Mutations in a minibinder against a bacterial HIT family protein

The target was a bacterial HIT family protein with the sequence: MSERGCVMCGKYAAPGPLLIAELATARAYLHEDQFFPGYVLFVLRRHATELYGLPASERATHLEEMSRVAEAIARVFQPVKMNYELLGNQVPHIHWHLVPRLSTDPALRQPVWRVDHVPVALDPAPARERVEAIRRALGALG

The starting design was an 82-residue minibinder with the sequence: VNKYLKLSEKELKDQFKKLWKDYKKSDKAFIDESEVLRVFNKAVKHYVEKNKGKDKSSKKEIVKDIVKEFKQYLKAKESKMQ

The predicted pose of the binder on its target:
Amino acid sequence: MSERGCVMCGKYAAPGPLLIAELATARAYLHEDQFFPGYVLFVLRRHATELYGLPASERATHLEEMSRVAEAIARVFQPVKMNYELLGNQVPHIHWHLVPRLSTDPALRQPVWRVDHVPVALDPAPARERVEAIRRALGALG
Amino acid sequence: VNKYLKLSEKELKDQFKKLWKDYKKSDKAFIDESEVLRVFNKAVKHYVEKNKGKDKSSKKEIVKDIVKEFKQYLKAKESKMQ
């Protein structure tokens, strides 16, 4: 199910160089801004806006998939902590921000949304390397 | 007046008020004034730090650089809060 004007139904429903994986309930994309190395958007396939509004089996699978993607990211980037954000005040289509907080993070003790930074865009080759590394780690988890 | 800024406190406040007015008009304006001001002050502080020992820019060029960085900080903040 899709919704007109929803960026997650459009841009984040298509293949592309930042697509890491297509899973049963969601797609994982490397975020365009890599100030936090390994930052991923985990986007529910169908247009739904609340976890409690999903059928129980879809919700259970979705959370399991989100956890596996976070673990794959962690195996590649070795964060001190993964941060998990499900907000939606601006884009209500369910999507998670999976943000590795590394030991080199200049504001490690602050929540992600309090960390002021300039976006870090990667060139295609380094971005592809990160996508492939996470994809391989996800495959190894089974 | 900071020698690397060539701008008074009043000039900085006036510049912020202009940016806040423009931000408030945005359909996607969801960050409150105190947070937008904090981001603006971050951009100002960062400009001063980057330009220590360099005093060649006009006031207009300084404002342009600060506004550019402010908008980049704001874009990153907005993206994380979607």

All structures and outcomes were computed, not measured, and changes in binding reflect how a structure prediction model rated each interface.

The Q82→I mutant was predicted to bind about as well as the starting design, which remained the running best. The binder's C-terminal residue traded a polar amide for a branched hydrocarbon, but neither version could be placed reliably on the target.

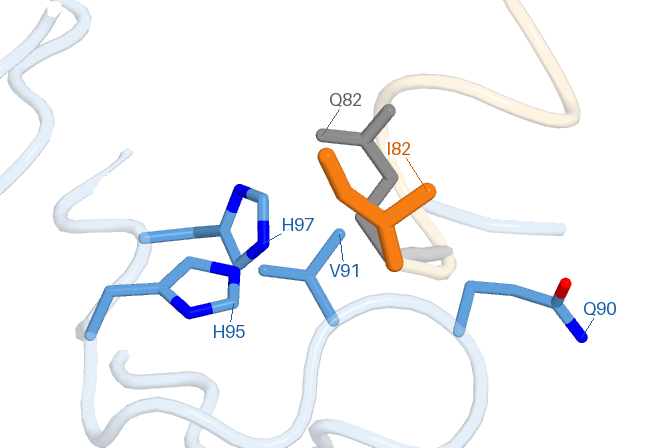
Q82→I near target Q90, V91, H95 and H97, with the old side chain in gray, the new one in orange and target residues in blue. Only one of the repeated predictions is pictured each time, with dashes for its possible hydrogen bonds; some don't hold up in repeat predictions, and the text doesn't count them.

A76→Y, in the binder's third helix, was predicted to impair binding. A methyl group gave way to a bulky phenol, but with the binding mode uncertain, the loss could not be traced to a contact.

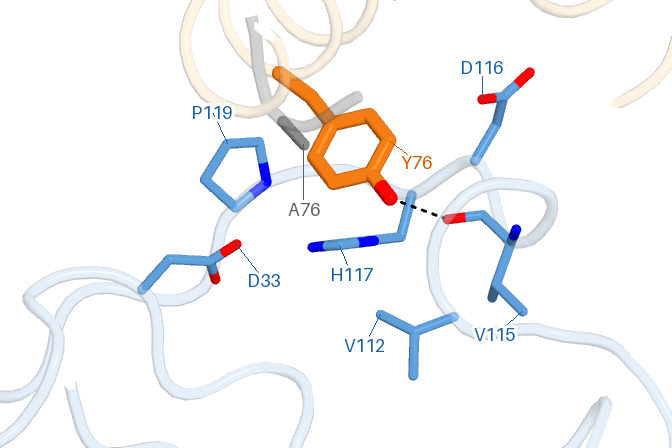
A76→Y with target D33, V112, V115, D116, H117 and P119.

Predicted binding was weaker for F30→Y/R38→K/Y73→A. This mutant added a hydroxyl in a loop, exchanged basic residues in the second helix and removed a ring from the third. Its position on the target was too doubtful to explain the result.

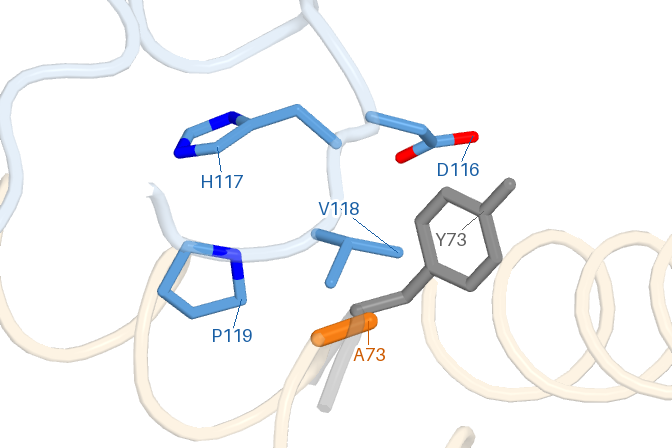
Y73→A with target D116, H117, V118 and P119.

F30→Q/Q72→I/M81→A was predicted to be damaging. It removed two large nonpolar side chains and introduced one elsewhere, again without a dependable binding mode.

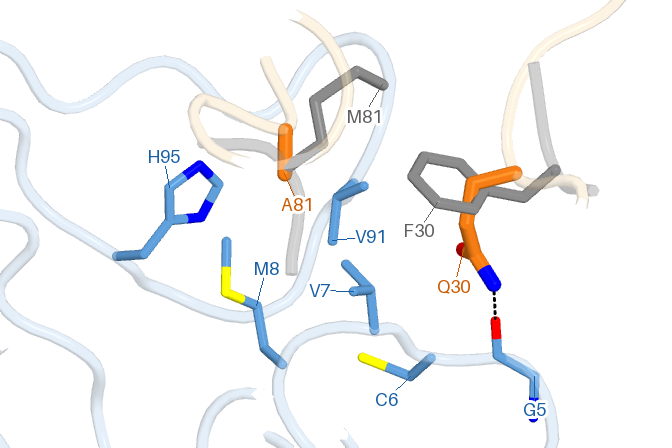
M81→A and F30→Q near target G5, C6, V7, M8, V91 and H95, with the old binder laid onto the new pose.

K18→V was predicted to be tolerated, with no real gain. Removing this positive charge from the first helix left the binder's placement unresolved, and the mutation was not kept.

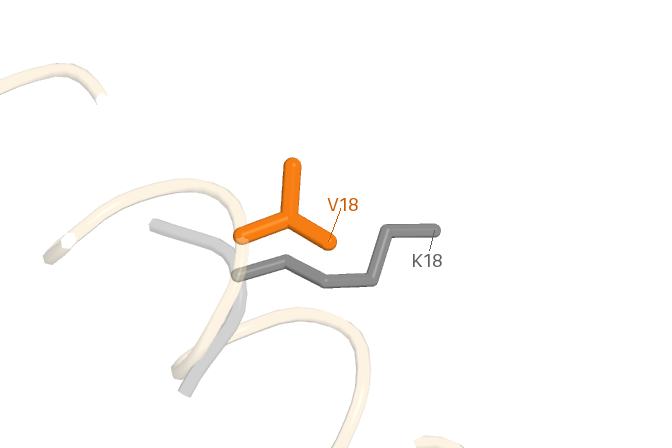
K18→V, with no target residue close enough to be drawn.

The K28→G/E69→R/Y73→F mutant was predicted to bind worse than the starting design. It removed a loop side chain and, in the third helix, reversed a charge and deleted a hydroxyl. There were no trustworthy contacts to interpret.

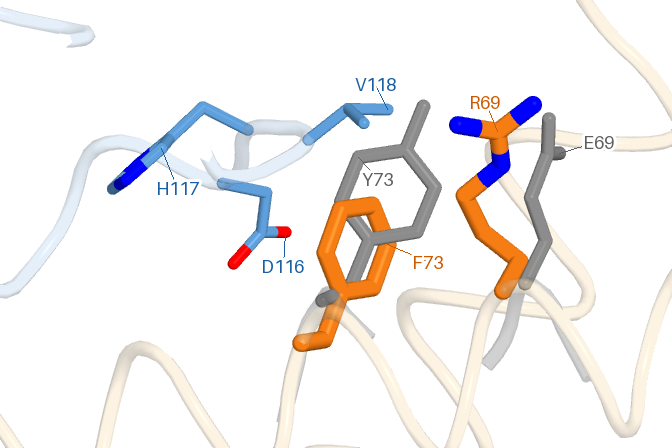
Y73→F and E69→R with target D116, H117 and V118.

K80→M was predicted to improve binding and became the running best. The binder now took up a well-defined position, with M80, near the end of the third helix, nestled against target F36, Y39 and V112. Lysine and methionine are both long and flexible, but burying lysine means stripping water from a charge. An uncharged thioether probably suited this aromatic and aliphatic pocket better.

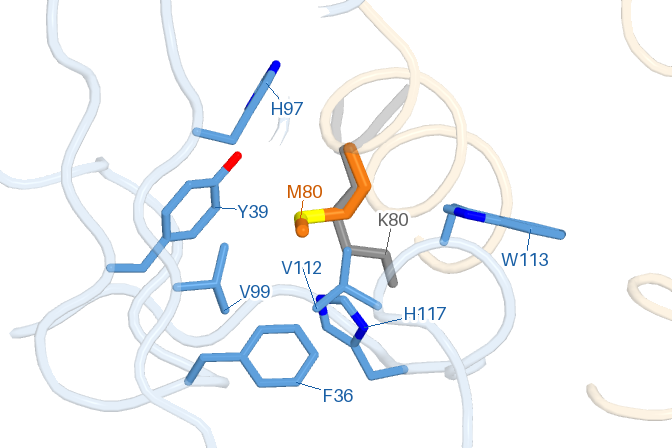
K80→M among target F36, Y39, H97, V99, V112, W113 and H117.

On that background, F30→M left predicted binding about the same and was not retained. Either side chain at this loop position rested against target Q90. Elsewhere, binder K42 gained a salt bridge to target D116 and binder M80 reached target W113, without evident benefit.

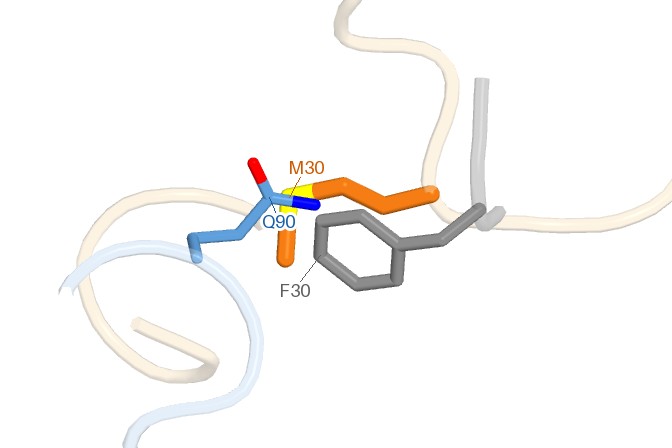
F30→M beside target Q90.

F30→E was predicted to be tolerated, and the running best stayed as it was. Glutamate lay against target N89 as well as Q90, and the same additional contacts of binder K42 and M80 appeared. Since aromatic, thioether and acidic side chains fared alike, position 30 seemed to demand no particular chemistry.

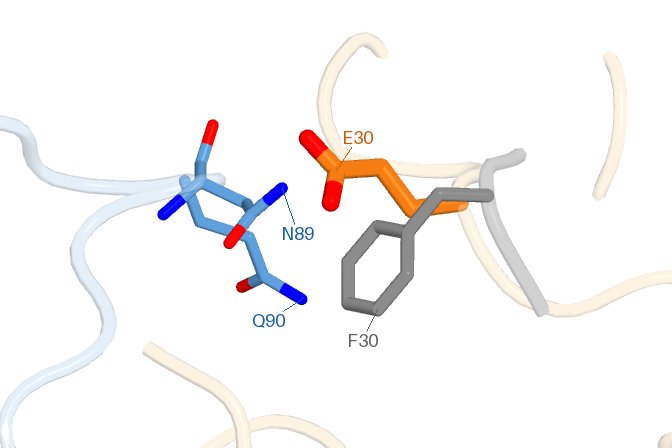
F30→E beside target N89 and Q90.

Predicted binding was stronger with Y73→M, which joined M80 in the running best. In the third helix, tyrosine had covered target D116, H117 and V118, whereas methionine met only H117 and V118. Binder R38 gave up its salt bridge with target D116 and leaned on target R114, while binder Q72 shifted from target V118 to P119. A slimmer, more pliable side chain may have let the helices settle better along this target loop.

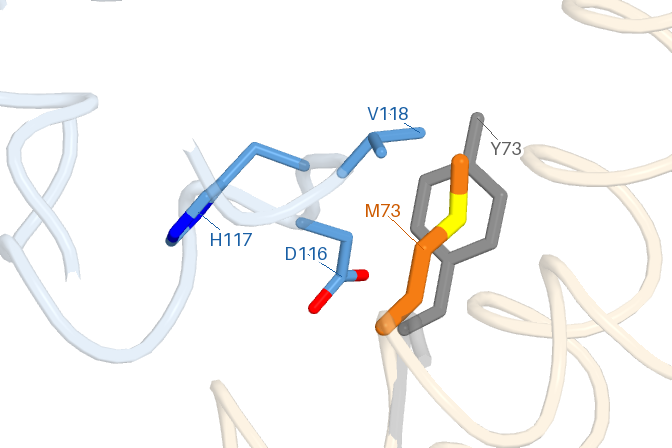
Y73→M with target D116, H117 and V118.

K28→R/Q72→H/M80→I was predicted to bind worse than the running best. Binder R28 only grazed target Q90, and H72 preserved the contact with target P119. I80 still met target F36, Y39 and V112 but exchanged V99 for W113, and binder R38 parted from target R114. The shorter, branched isoleucine may have reached less deeply into the pocket, although its effect was not isolated.

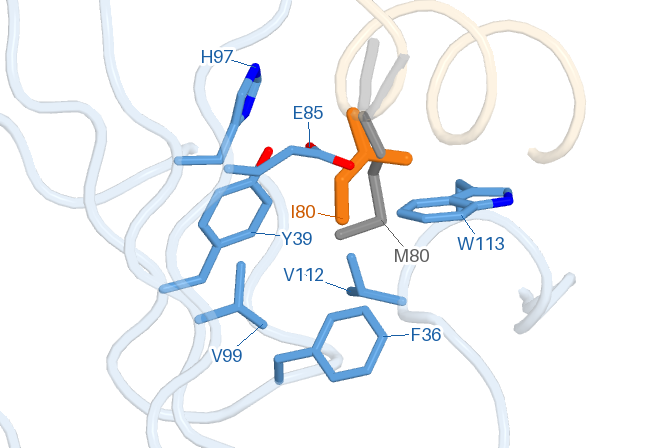
M80→I among target F36, Y39, E85, H97, V99, V112 and W113.

E35→Q/Q82→G was predicted to impair binding. Neutralizing E35 in the second helix removed its salt bridge to target R114, and binder R38 also lost touch with that arginine. Glycine at position 82 made a backbone hydrogen bond to target V91 in place of G88, but had no side chain to lay against V91. Either loss could have mattered, and a new hydrogen bond from binder K42 to the backbone of target D116 did not compensate.

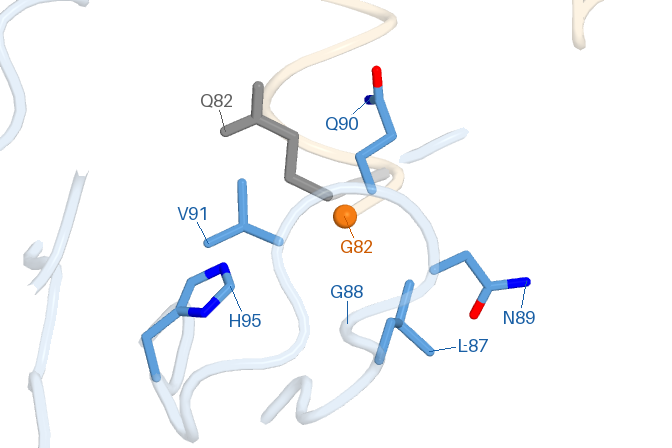
Q82→G with target L87, G88, N89, Q90, V91 and H95.

For F30→T/H46→Y/M81→I, predicted binding was weaker. Binder T30 formed a hydrogen bond to target Q90, where phenylalanine had simply rested, and Y46 met target V118 as histidine had. I81, like methionine, only brushed target L87, Q90 and W113. Binder Q82 even gained a backbone hydrogen bond to target Q90, so the contacts did not explain the decline.

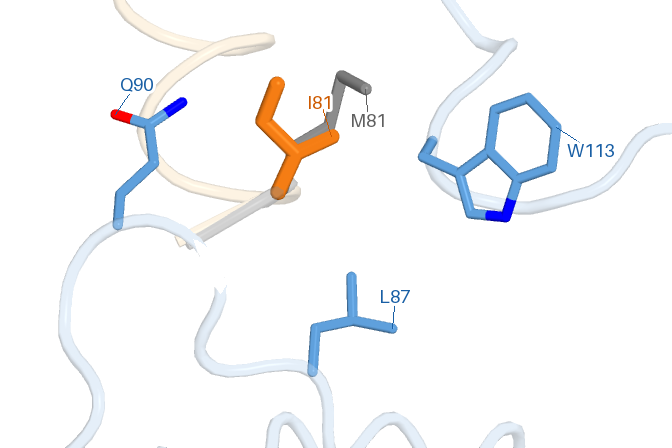
M81→I with target L87, Q90 and W113.

K42→S/Q82→I was predicted to be advantageous, and both mutations entered the running best. In the second helix, S42 kept lysine's contact with target D116 and added a hydrogen bond to it. I82 retained the backbone hydrogen bond to target G88, added one to V91 and lay against both Q90 and V91.

A short hydroxyl suits a nearby carboxylate, and isoleucine favors the extended backbone used in such pairing, so either mutation could have helped. Q82→I alone had been neutral in the starting design, suggesting that any benefit depended on a binder already seated on the target or on the other mutations.

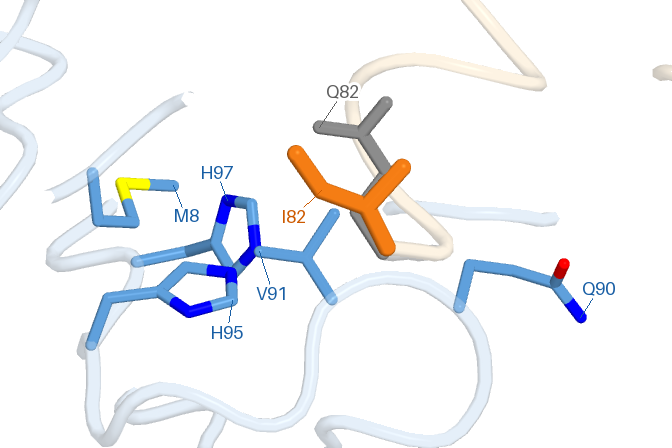
Q82→I with target M8, Q90, V91, H95 and H97.

Q72→L made little difference to predicted binding and was not carried forward. Leucine in the third helix touched target V118 in addition to P119, but the extra nonpolar contact brought no clear advantage.

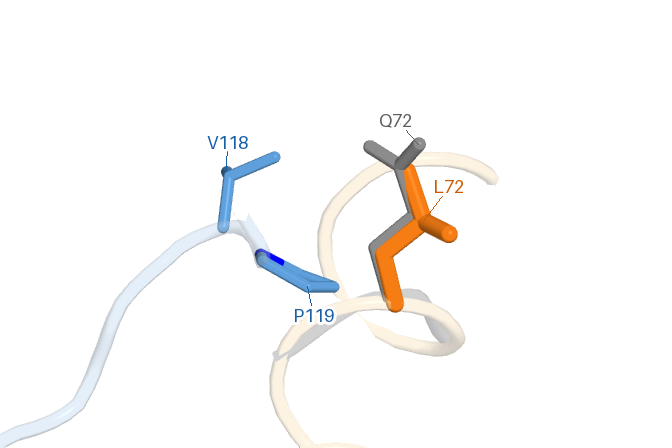
Q72→L beside target V118 and P119.

The H46→Y/E69→I/S79→E mutant was predicted to bind better and became the running best. Y46, in the second helix, sat against target V118, which histidine had only skimmed in the preceding running best. In the third helix, I69 made lighter contact with that valine than glutamate had, and E79 exchanged serine's hydrogen bond to target H31 for glancing contacts with target H31, Y39 and H97.

Less polar surroundings for target V118 offered a plausible explanation. No single mutation could be credited, however, and H46→Y had also been part of an earlier mutant predicted to bind worse.

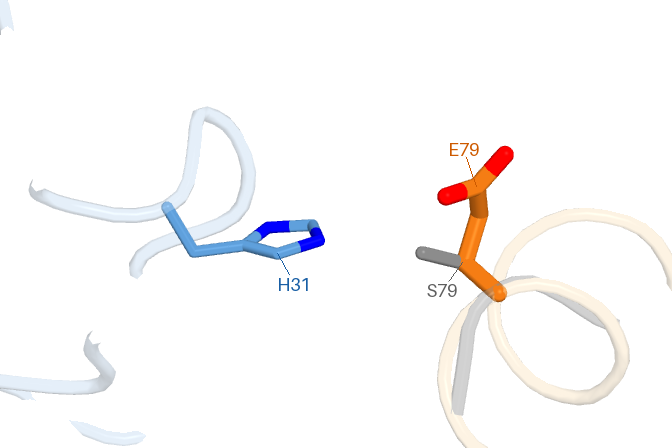
S79→E beside target H31.

N2→S was predicted to be neutral and was not kept. Neither side chain in this N-terminal loop made lasting contact with the target.

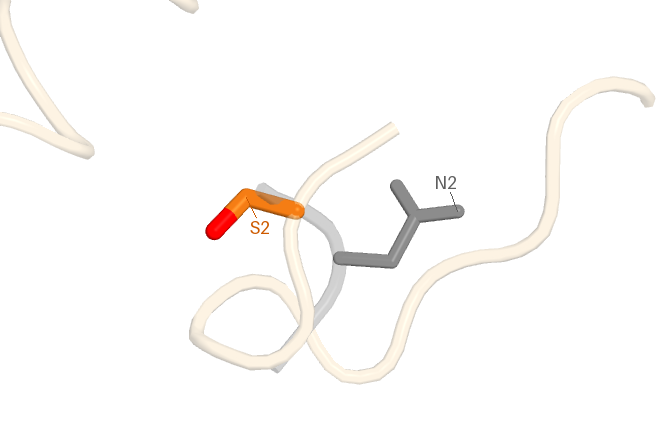
N2→S, with no target residue near enough to be shown.

With D14→K, predicted binding was essentially unchanged, and the running best stood. This first-helix position did not engage the target with either charge. Binder R38 regained its salt bridge to target D116, to no apparent effect.

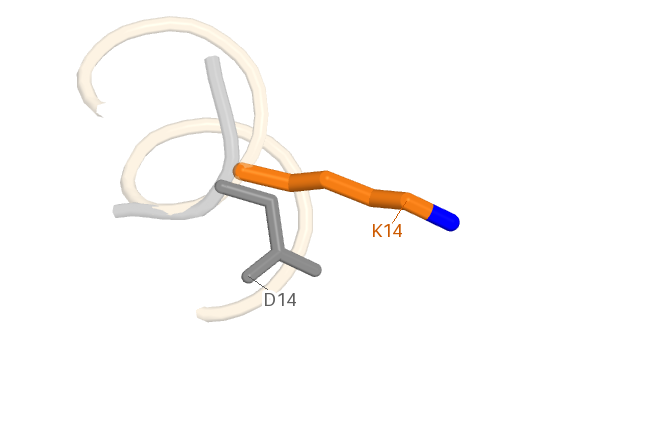
D14→K, with no target residue within drawing range.

M80→Y/I82→Q was predicted to be damaging. Tyrosine kept methionine's contacts with target F36, Y39, V112 and W113, but met H117 instead of V99. Q82 made backbone hydrogen bonds all along target G88 to V91, yet no longer pressed against Q90. Binder R38 gained a hydrogen bond to the backbone of target R114 and a salt bridge to target D116, which binder M73 now also touched. A rigid ring fitting the pocket poorly, the loss of the nonpolar terminal side chain, or both may have outweighed these additions.

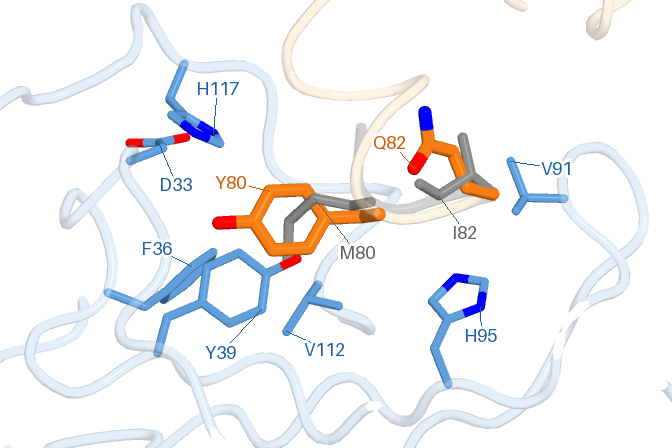
M80→Y and I82→Q with target D33, F36, Y39, V91, H95, V112 and H117.

The best design overall carried K42→S/H46→Y/E69→I/Y73→M/S79→E/K80→M/Q82→I. It had a confidently modelled interface and was predicted to bind far better than the starting design.

Its sequence was: VNKYLKLSEKELKDQFKKLWKDYKKSDKAFIDESEVLRVFNSAVKYYVEKNKGKDKSSKKEIVKDIVKIFKQMLKAKEEMMI

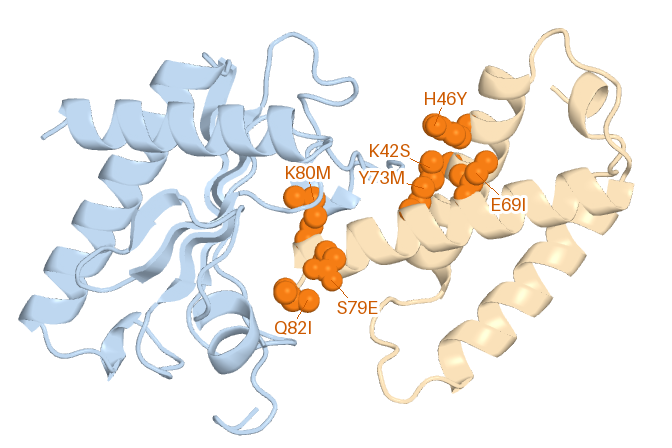
The whole final complex, with the target in pale blue, the binder in pale orange and side chains that differ from the start as orange spheres.

The predictions favored, most clearly, a flexible nonpolar side chain at binder position 80, where methionine occupied the pocket formed by target F36, Y39, V99, V112 and W113, with binder M81 also against W113. A second, largely nonpolar patch covered the target loop from H117 to P119, using binder Y46, M73 and A76. Within it, the preference for methionine over tyrosine at position 73 was shown by a single mutation. At the C-terminus, the favored design paired the backbone of I82 with target G88 and V91 and laid that residue against target Q90 and V91.

Polar contacts complemented these patches. Binder E35 supplied a negative charge for target R114, while binder S42 and K77 offered a hydroxyl and a positive charge to target D116. K77, which was never varied, also formed a hydrogen bond to the backbone of target W113.

The predictions disfavored lysine at binder position 80 and, in the starting design, a bulky tyrosine at 76. Less certainly, because the mutations came in combinations, they disfavored branched or aromatic residues at 80, loss of the charge at 35, and glycine or a return to glutamine at 82. Single mutations at 2, 14, 18, 30 and 72 mattered little. Overall, the predictions appeared to favor well-fitted nonpolar side chains over the mere addition of hydrogen bonds and salt bridges.